# A nanobody against a Paenibacillus MerR family regulator

The target is a MerR family transcriptional regulator from Paenibacillus, possibly a single domain of it.

Target sequence: MSEFVTIDKLSTQIGLTSRTLRHWEAQGLFKSHREASSGWRIYDEHAILAIRITALLRKLDISIKDIGIVQFILRNPSLHKKNARSASFYN

Starting nanobody: EVQLVESGGGLVQAGGSLRLSCVASGIDSDLDRTAWYRQPPGNERDWVATIDDDELNYADSVKGRFTVSRDNAKNTLYLQMNSLEPEDTATYYCWDNDHKIWGQGTLVTVSS

The two are predicted to dock like this:
Amino acid sequence: MSEFVTIDKLSTQIGLTSRTLRHWEAQGLFKSHREASSGWRIYDEHAILAIRITALLRKLDISIKDIGIVQFILRNPSLHKKNARSASFYN
Amino acid sequence: EVQLVESGGGLVQAGGSLRLSCVASGIDSDLDRTAWYRQPPGNERDWVATIDDDELNYADSVKGRFTVSRDNAKNTLYLQMNSLEPEDTATYYCWDNDHKIWGQGTLVTVSS
Repeated sequence: MSEFVTIDKLSTQIGLTSRTLRHWEAQGLFKSHREASSGWRIYDEHAILAIRITALLRKLDISIKDIGIVQFILRNPSLHKKNARSASFYN
Repeated sequence: EVQLVESGGGLVQAGGSLRLSCVASGIDSDLDRTAWYRQPPGNERDWVATIDDDELNYADSVKGRFTVSRDNAKNTLYLQMNSLEPEDTATYYCWDNDHKIWGQGTLVTVSS
């Protein structure tokens, strides 16, 4: 339950615009919280990790849709185990 | 270069309504991330409401009474204040988060 980071600080730290981060969130790639005293977006460690993974996958030209599938699987390990067994037979 | 100018403040009786405006000039983009704050006499500046893209958020003390909105065609933010109470007396400021700039403020006085 460590730290929350504002969108402005995170944008500076990772070198992406706040507009990019807001766009990715609107596509469902991760979720932000709202600071109770200001209503502004803040991110916990799980969201920051998802953002960094998204940034890496985008550099590899992975589509937003496919990144969404990856993020969903990472959040649901039981689905990953099922999909891994099934996928071994088909690609 | 970027300026915010608030207007619409004044003296109003408790239970009344006021609409504040904040006109932005020198802006080269939409007003996507903006907020209203207020400073009661002799107190610190308190958050009132925030527009963050299409999401609107309000301080608990004003929920259901105040409505924030924007008109990007006019580069203007609005704060509709209904059911005003004497505790709403304050200087109201608009804030543009992308440019980190405050307006000059407009005084709202609510008499009992």

Every structure and outcome here reflects a computed view of the interface, and none is a laboratory measurement.

## CDR1 and CDR2 around the target's Trp40

The first variant carries R33Q in CDR1 (numbered sequentially along the chain), and the predicted effect on binding is detrimental. The binder's Arg33 forms a salt bridge with the target's Asp8, hydrogen-bonds to Ser18 and lies against Trp40 and Arg22. Glutamine removes a possible repulsion with that target arginine, but it is shorter and cannot form the salt bridge, and no reliable complex emerges. The starting design remains the parent sequence, meaning the best design so far, on which each new variant is built.

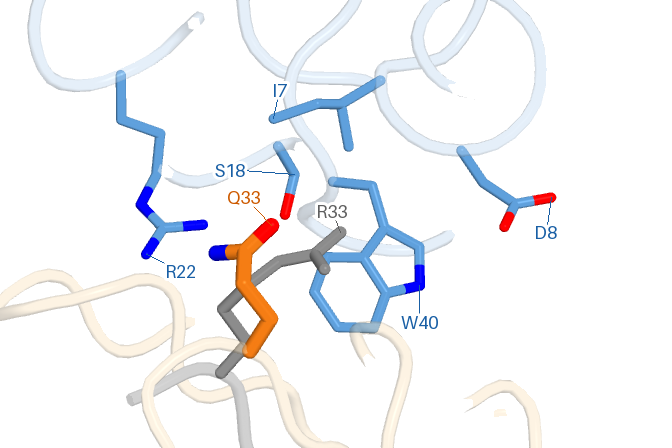
R33Q beside the target's Asp8, Ser18, Arg22 and Trp40, with the old side chain in gray, the new one in orange and target residues in blue. Dashes in these pictures mark polar contacts in a single prediction; the description keeps to bonds found in a majority of the models.

The D52A variant, in CDR2, is predicted to associate far less readily than the parent sequence. The binder's Asp52 rests against the target's Trp40 and Arg41 and pairs with the arginine's charge. Alanine offers only a methyl group, so losing the acid probably explains why the binder can no longer be placed with confidence.

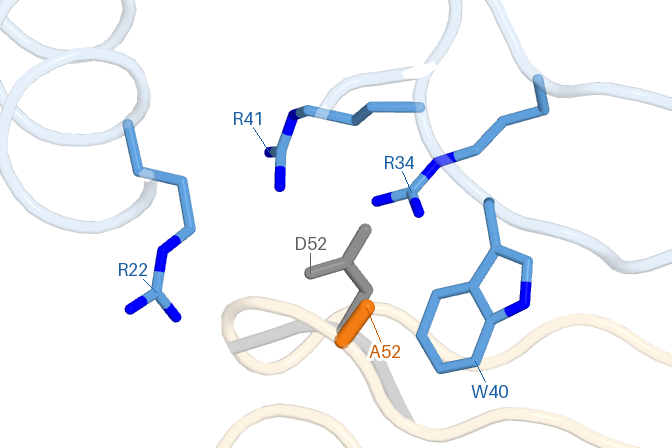
D52A with the target's Arg22, Arg34, Trp40 and Arg41.

Calculations indicate that T34S and T50S together strongly disfavor complex formation. The binder's Thr34, in CDR1, only grazes the target's Trp40, whereas Thr50, in CDR2, sits against the target's Gly39 and Trp40 and hydrogen-bonds to the Ser38 backbone. Serine keeps the hydroxyl but lacks threonine's methyl group. Looser packing may underlie the uncertain complex, though neither mutation can be blamed individually.

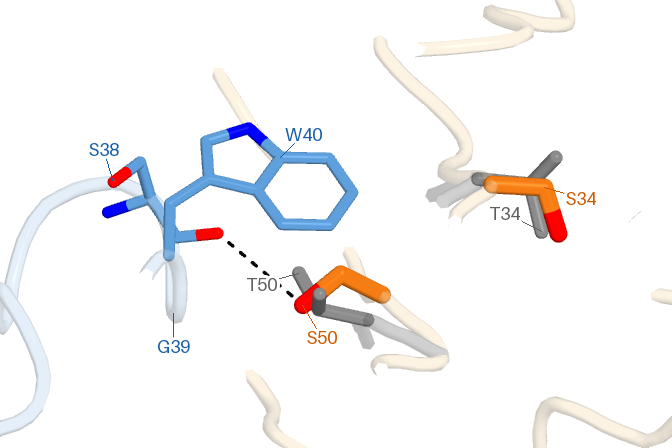
T34S and T50S with the target's Ser38, Gly39 and Trp40.

With D52E, predicted affinity for the target increases. The binder's Glu52 keeps the aspartate's salt bridge to the target's Arg41 and its contacts with Trp40 and Arg41, and now also reaches Arg22. The extra methylene seems to add packing while preserving a charge that suits this basic patch. This variant becomes the parent sequence.

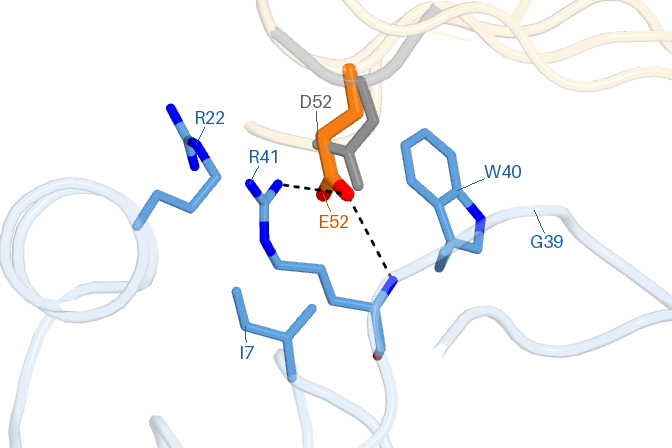
D52E among the target's Ile7, Arg22, Gly39, Trp40 and Arg41.

## CDR3 and the target's Asp8 and Ser18

The modelled effect of D98R on binding is unfavorable. The binder's Asp98, in CDR3, only brushes the target's Ser18, and Arg98 finds no consistent partner. Elsewhere, the binder's Glu52, Asp54 and Glu55 gain salt bridges to the target's Arg34, Arg22 and Arg41, respectively. In CDR1, however, Asp32 loses its bridge to the target's Arg19 and Arg33 moves off the target's Arg22. New salt bridges evidently need not add up to a better interface.

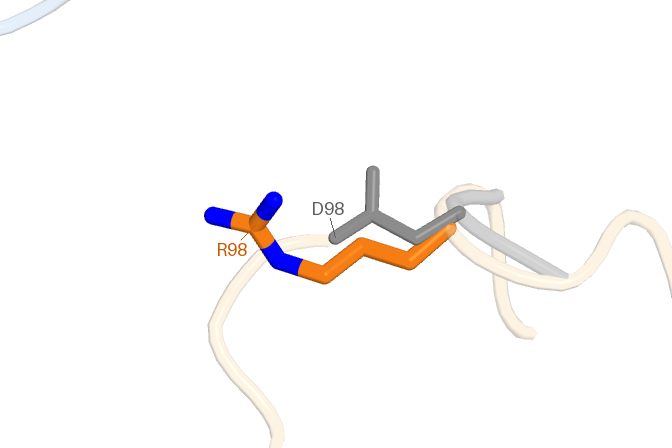
D98R, with the previous binder overlaid on the new pose and no target residue near enough to draw.

A variant combining I51P in CDR2 with D98P in CDR3 is expected to associate much less readily than the parent sequence. The binder's Ile51 and Asp98 make only glancing contact with the target's Trp40 and Ser18, respectively, so direct contacts hardly explain the lack of a dependable complex. Proline restricts the backbone and removes an amide hydrogen, which could distort the binder at either site.

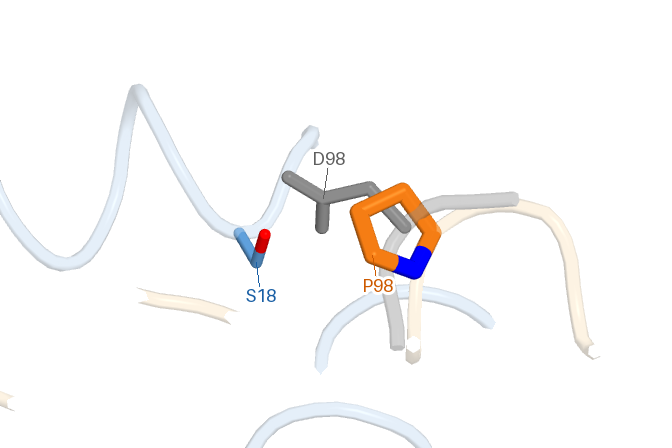
D98P near the target's Ser18, with the variant overlaid on the earlier design's pose.

In the calculations, K100H disfavors complex formation. The binder's Lys100 reaches from CDR3 to form a salt bridge with the target's Asp8. Histidine, shorter and mostly uncharged at neutral pH, makes no lasting contact. A new bridge from the binder's Glu52 to the target's Arg34 apparently does not compensate.

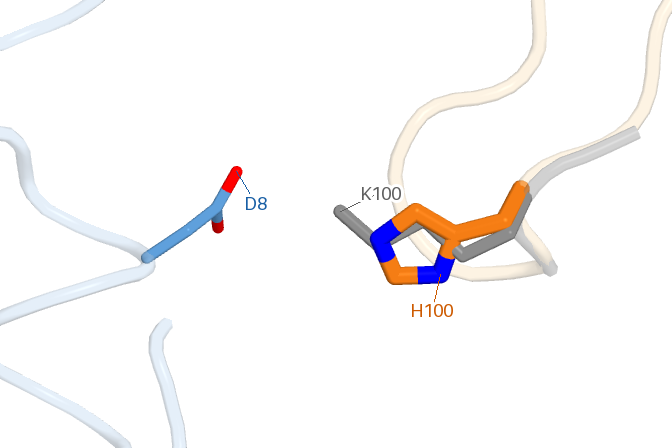
K100H and the target's Asp8.

The N97I variant's predicted affinity decreases sharply. The binder's Asn97, also in CDR3, hydrogen-bonds to the target's Asp8 while lying against Trp40. Isoleucine could in principle cover an aromatic ring, but its branched, nonpolar side chain cannot donate a hydrogen bond. That mismatch may be why no well-defined complex appears.

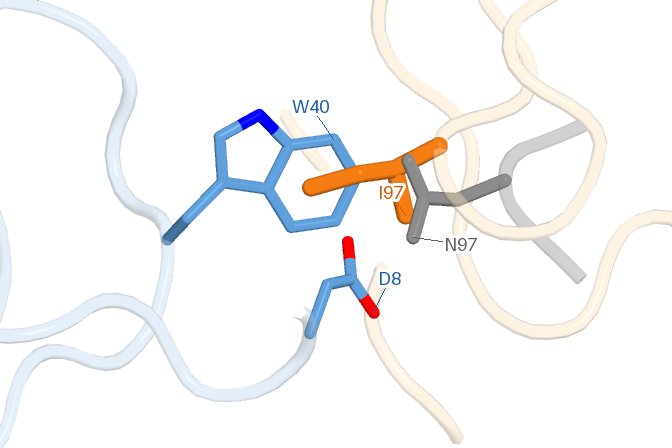
N97I with the target's Asp8 and Trp40.

## CDR2 and the target's arginines

The computed effect of D53N on binding is strongly detrimental. The binder's Asp53 lies against the target's Arg22 and forms salt bridges with both Arg22 and Arg41. Asparagine has nearly the same shape without the charge, and it leaves the binder's placement uncertain. So close a substitution points to the negative charge as the important feature.

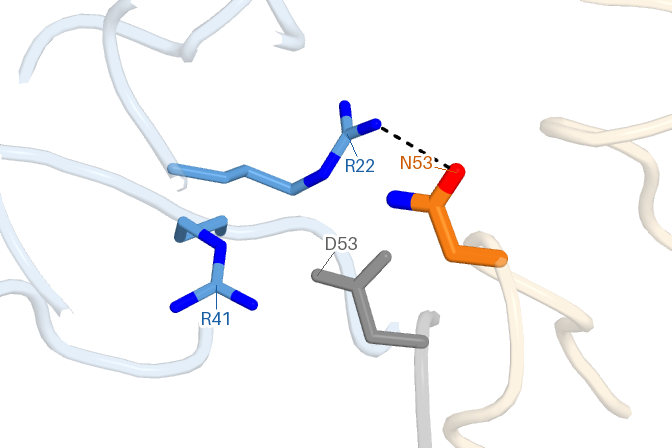
D53N with the target's Arg22 and Arg41.

Carrying both D53A and N97E, the next variant is predicted to associate far less readily than the parent sequence. Alanine gives up the bridges to the target's Arg22 and Arg41, while glutamate puts an acid where the binder's Asn97 hydrogen-bonds to the target's acidic Asp8. No convincing complex results, and either mutation could be responsible.

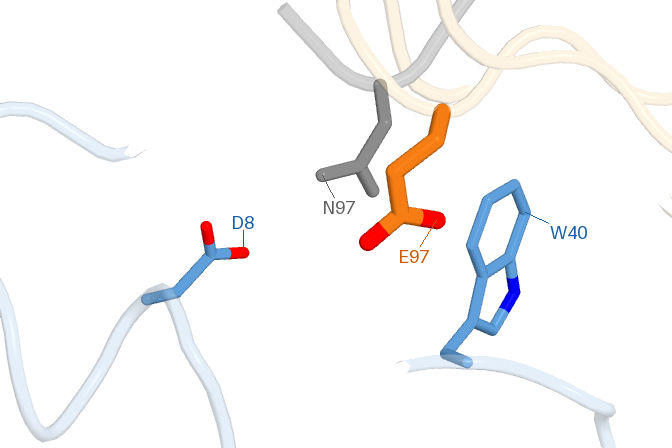
N97E with the target's Asp8 and Trp40.

Calculations indicate that R33K with E55D strongly disfavors complex formation. Both charges are conserved, yet the binder finds no reliable position. Lysine lacks the flat guanidinium group of the binder's Arg33, which engages the target's Asp8, Ser18 and Trp40. Aspartate has less reach than the binder's Glu55, which bridges to the target's Arg34. Geometry probably matters at one or both sites.

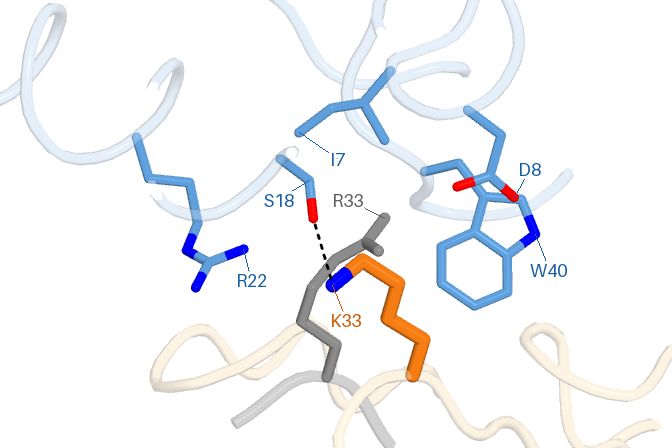
R33K among the target's Ile7, Asp8, Ser18, Arg22 and Trp40.

With N57T, predicted affinity is roughly maintained. The binder's Asn57, in CDR2, only skims the target's Arg34 and Gly39, and threonine settles more closely against Arg34. The added contact brings no clear advantage, so the mutation is not carried forward.

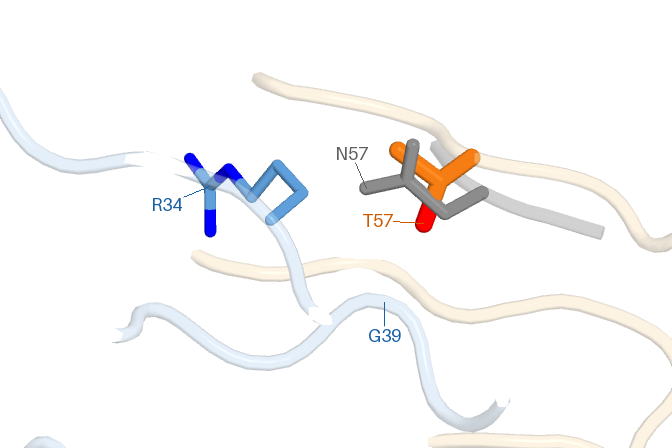
N57T with the target's Arg34 and Gly39.

The predicted effect of D53Y on binding is detrimental. Tyrosine abandons the aspartate's bridges to the target's Arg22 and Arg41 and lies against Ile7 and Ser18 instead. The binder's Glu52 and Asp54 gain bridges to the target's Arg34 and Arg22, respectively. In CDR1, Asp32 loses its bridge to the target's Arg19, and Arg33 shifts its packing from the target's Arg22 to Asp8. The new contacts may partly offset the missing charge, making the setback smaller than with asparagine.

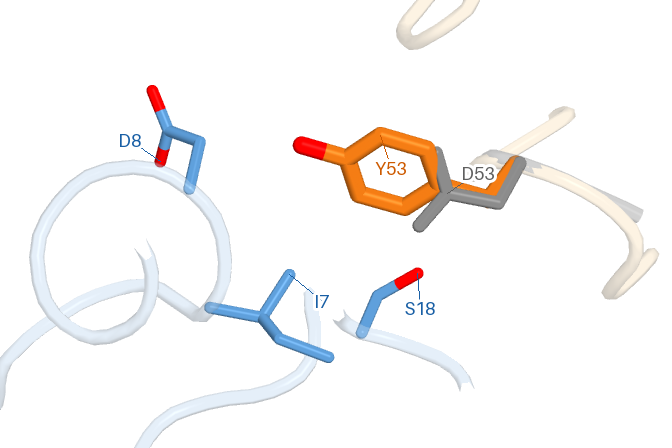
D53Y with the target's Ile7, Asp8 and Ser18, the previous binder overlaid on the new pose.

## CDR1 and CDR3 at the target's Asp8

The variant with R33D and K100Y is modelled as associating far less readily than the parent sequence. The binder's Arg33 and Lys100 both form salt bridges with the target's Asp8. The mutations remove both positive charges and introduce a negative one, a plausible reason why no trustworthy complex is found, though their separate costs are unknown.

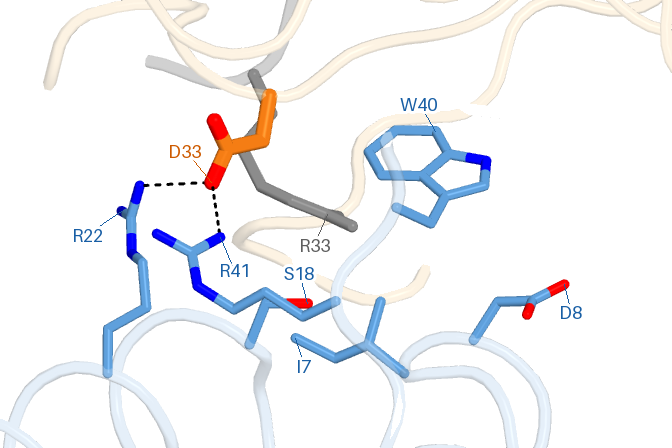
R33D among the target's Asp8, Ser18, Arg22, Trp40 and Arg41.

According to the calculations, N97Q favors complex formation. The binder's Gln97 keeps the hydrogen bond to the target's Asp8 and the contact with Trp40, and also nestles against Asp8. Unlike isoleucine or glutamate, it preserves the neutral amide, and its extra length may improve the fit. The binder's Asp32 also picks up a bridge to the target's Arg22. The gain comes even though the binder's Lys100 loses its bridge to the target's Asp8 and the binder's Asp98 approaches that same acid. N97Q joins D52E in the parent sequence.

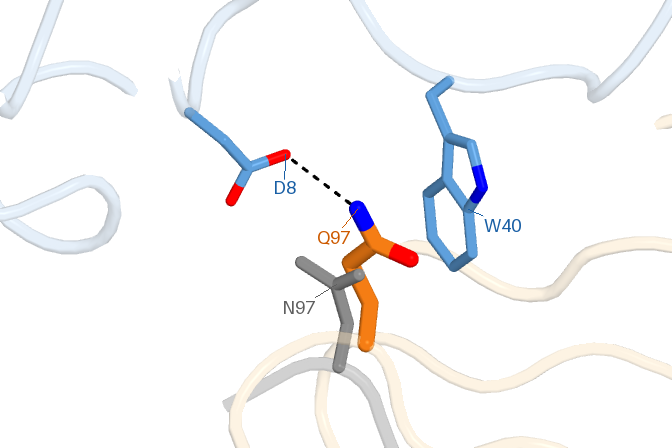
N97Q with the target's Asp8 and Trp40.

## CDR2 along the target's Arg34, Arg22 and Arg41

With E55P and N57V together, predicted affinity increases. The binder's Glu55 salt bridge to the target's Arg34 gives way to a hydrogen bond from the Pro55 backbone to that residue. The binder's Val57 rests against the target's Arg34 and Gly39, which asparagine only skims. The binder also gains an Asp30 salt bridge, Arg33 packing and a Glu52 backbone hydrogen bond, with the target's Arg19, Ser18 and Arg34, respectively. Proline may steady the loop while valine adds nonpolar contact, but their contributions cannot be separated. Both enter the parent sequence.

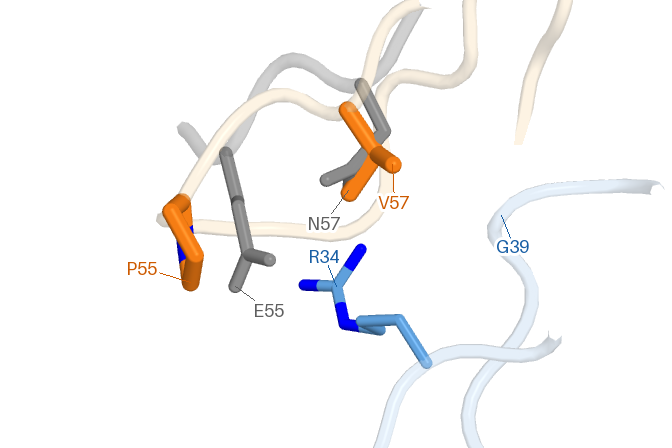
E55P and N57V with the target's Arg34 and Gly39.

The computed effect of D53L on binding is strongly unfavorable. Leucine still lies against the target's Arg22 but cannot form the aspartate's bridges to Arg22 and Arg41. The binder's Asp30 salt bridge and the Glu52 backbone bond to the target's Arg34 also disappear, although Lys100 in CDR3 regains its bridge to the target's Asp8. Packing alone seems a poor substitute for charge here, and Asp53 stays.

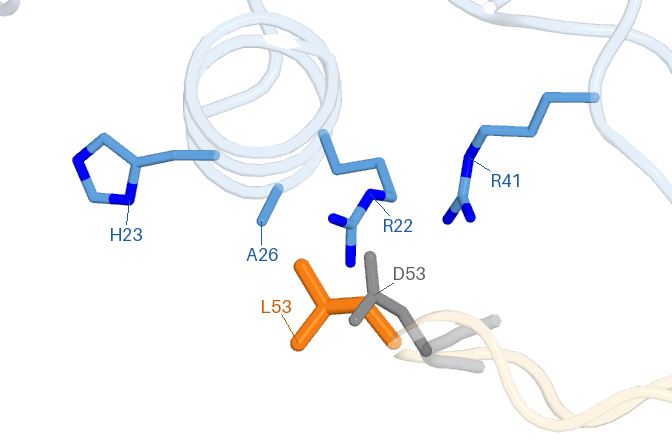
D53L with the target's Arg22, His23, Ala26 and Arg41.

## The whole interface

The best design carries D52E, E55P, N57V and N97Q. Its interface is confidently modelled, and it is predicted to bind far better than the starting nanobody.

Final sequence: EVQLVESGGGLVQAGGSLRLSCVASGIDSDLDRTAWYRQPPGNERDWVATIEDDPLVYADSVKGRFTVSRDNAKNTLYLQMNSLEPEDTATYYCWDQDHKIWGQGTLVTVSS

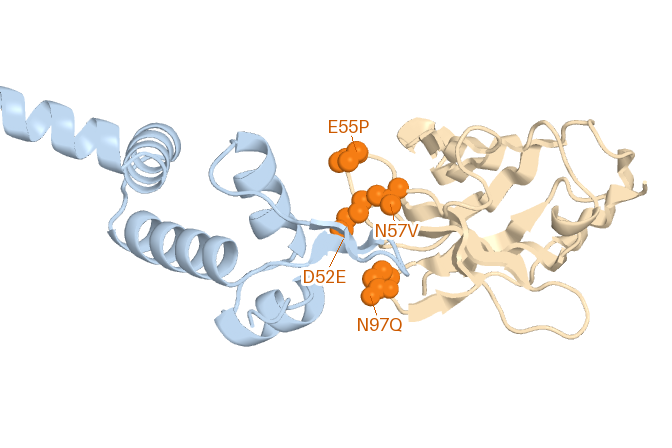
The final complex, with the target in pale blue, the binder in pale orange and side chains that differ from the start as orange spheres.

The predictions favor acids facing the target's Arg22 and Arg41. Binder position 52 does best with the reach of glutamate, and position 53 prefers aspartate to every replacement tried. The binder's Asp30 and Asp32 extend this charge pairing to the target's Arg19, though neither is tested by mutation.

Opposite the target's Asp8 and Trp40, the predictions favor arginine at binder position 33 and a neutral amide at 97, preferably glutamine. Lysine is preferred to histidine at 100, although its salt bridge is absent from the final complex. The binder's Thr50 and framework Trp47 cover the target's loop around Ser38 and Gly39, while proline at 55 and valine at 57 are favored as a pair beside the target's Arg34.

The predictions argue against neutralizing binder positions 52 or 53, replacing Arg33, or putting isoleucine at 97. They also disfavor paired serines at 34 and 50 and paired prolines at 51 and 98. The single mutations they reward keep an existing interacting group and lengthen its side chain by one carbon.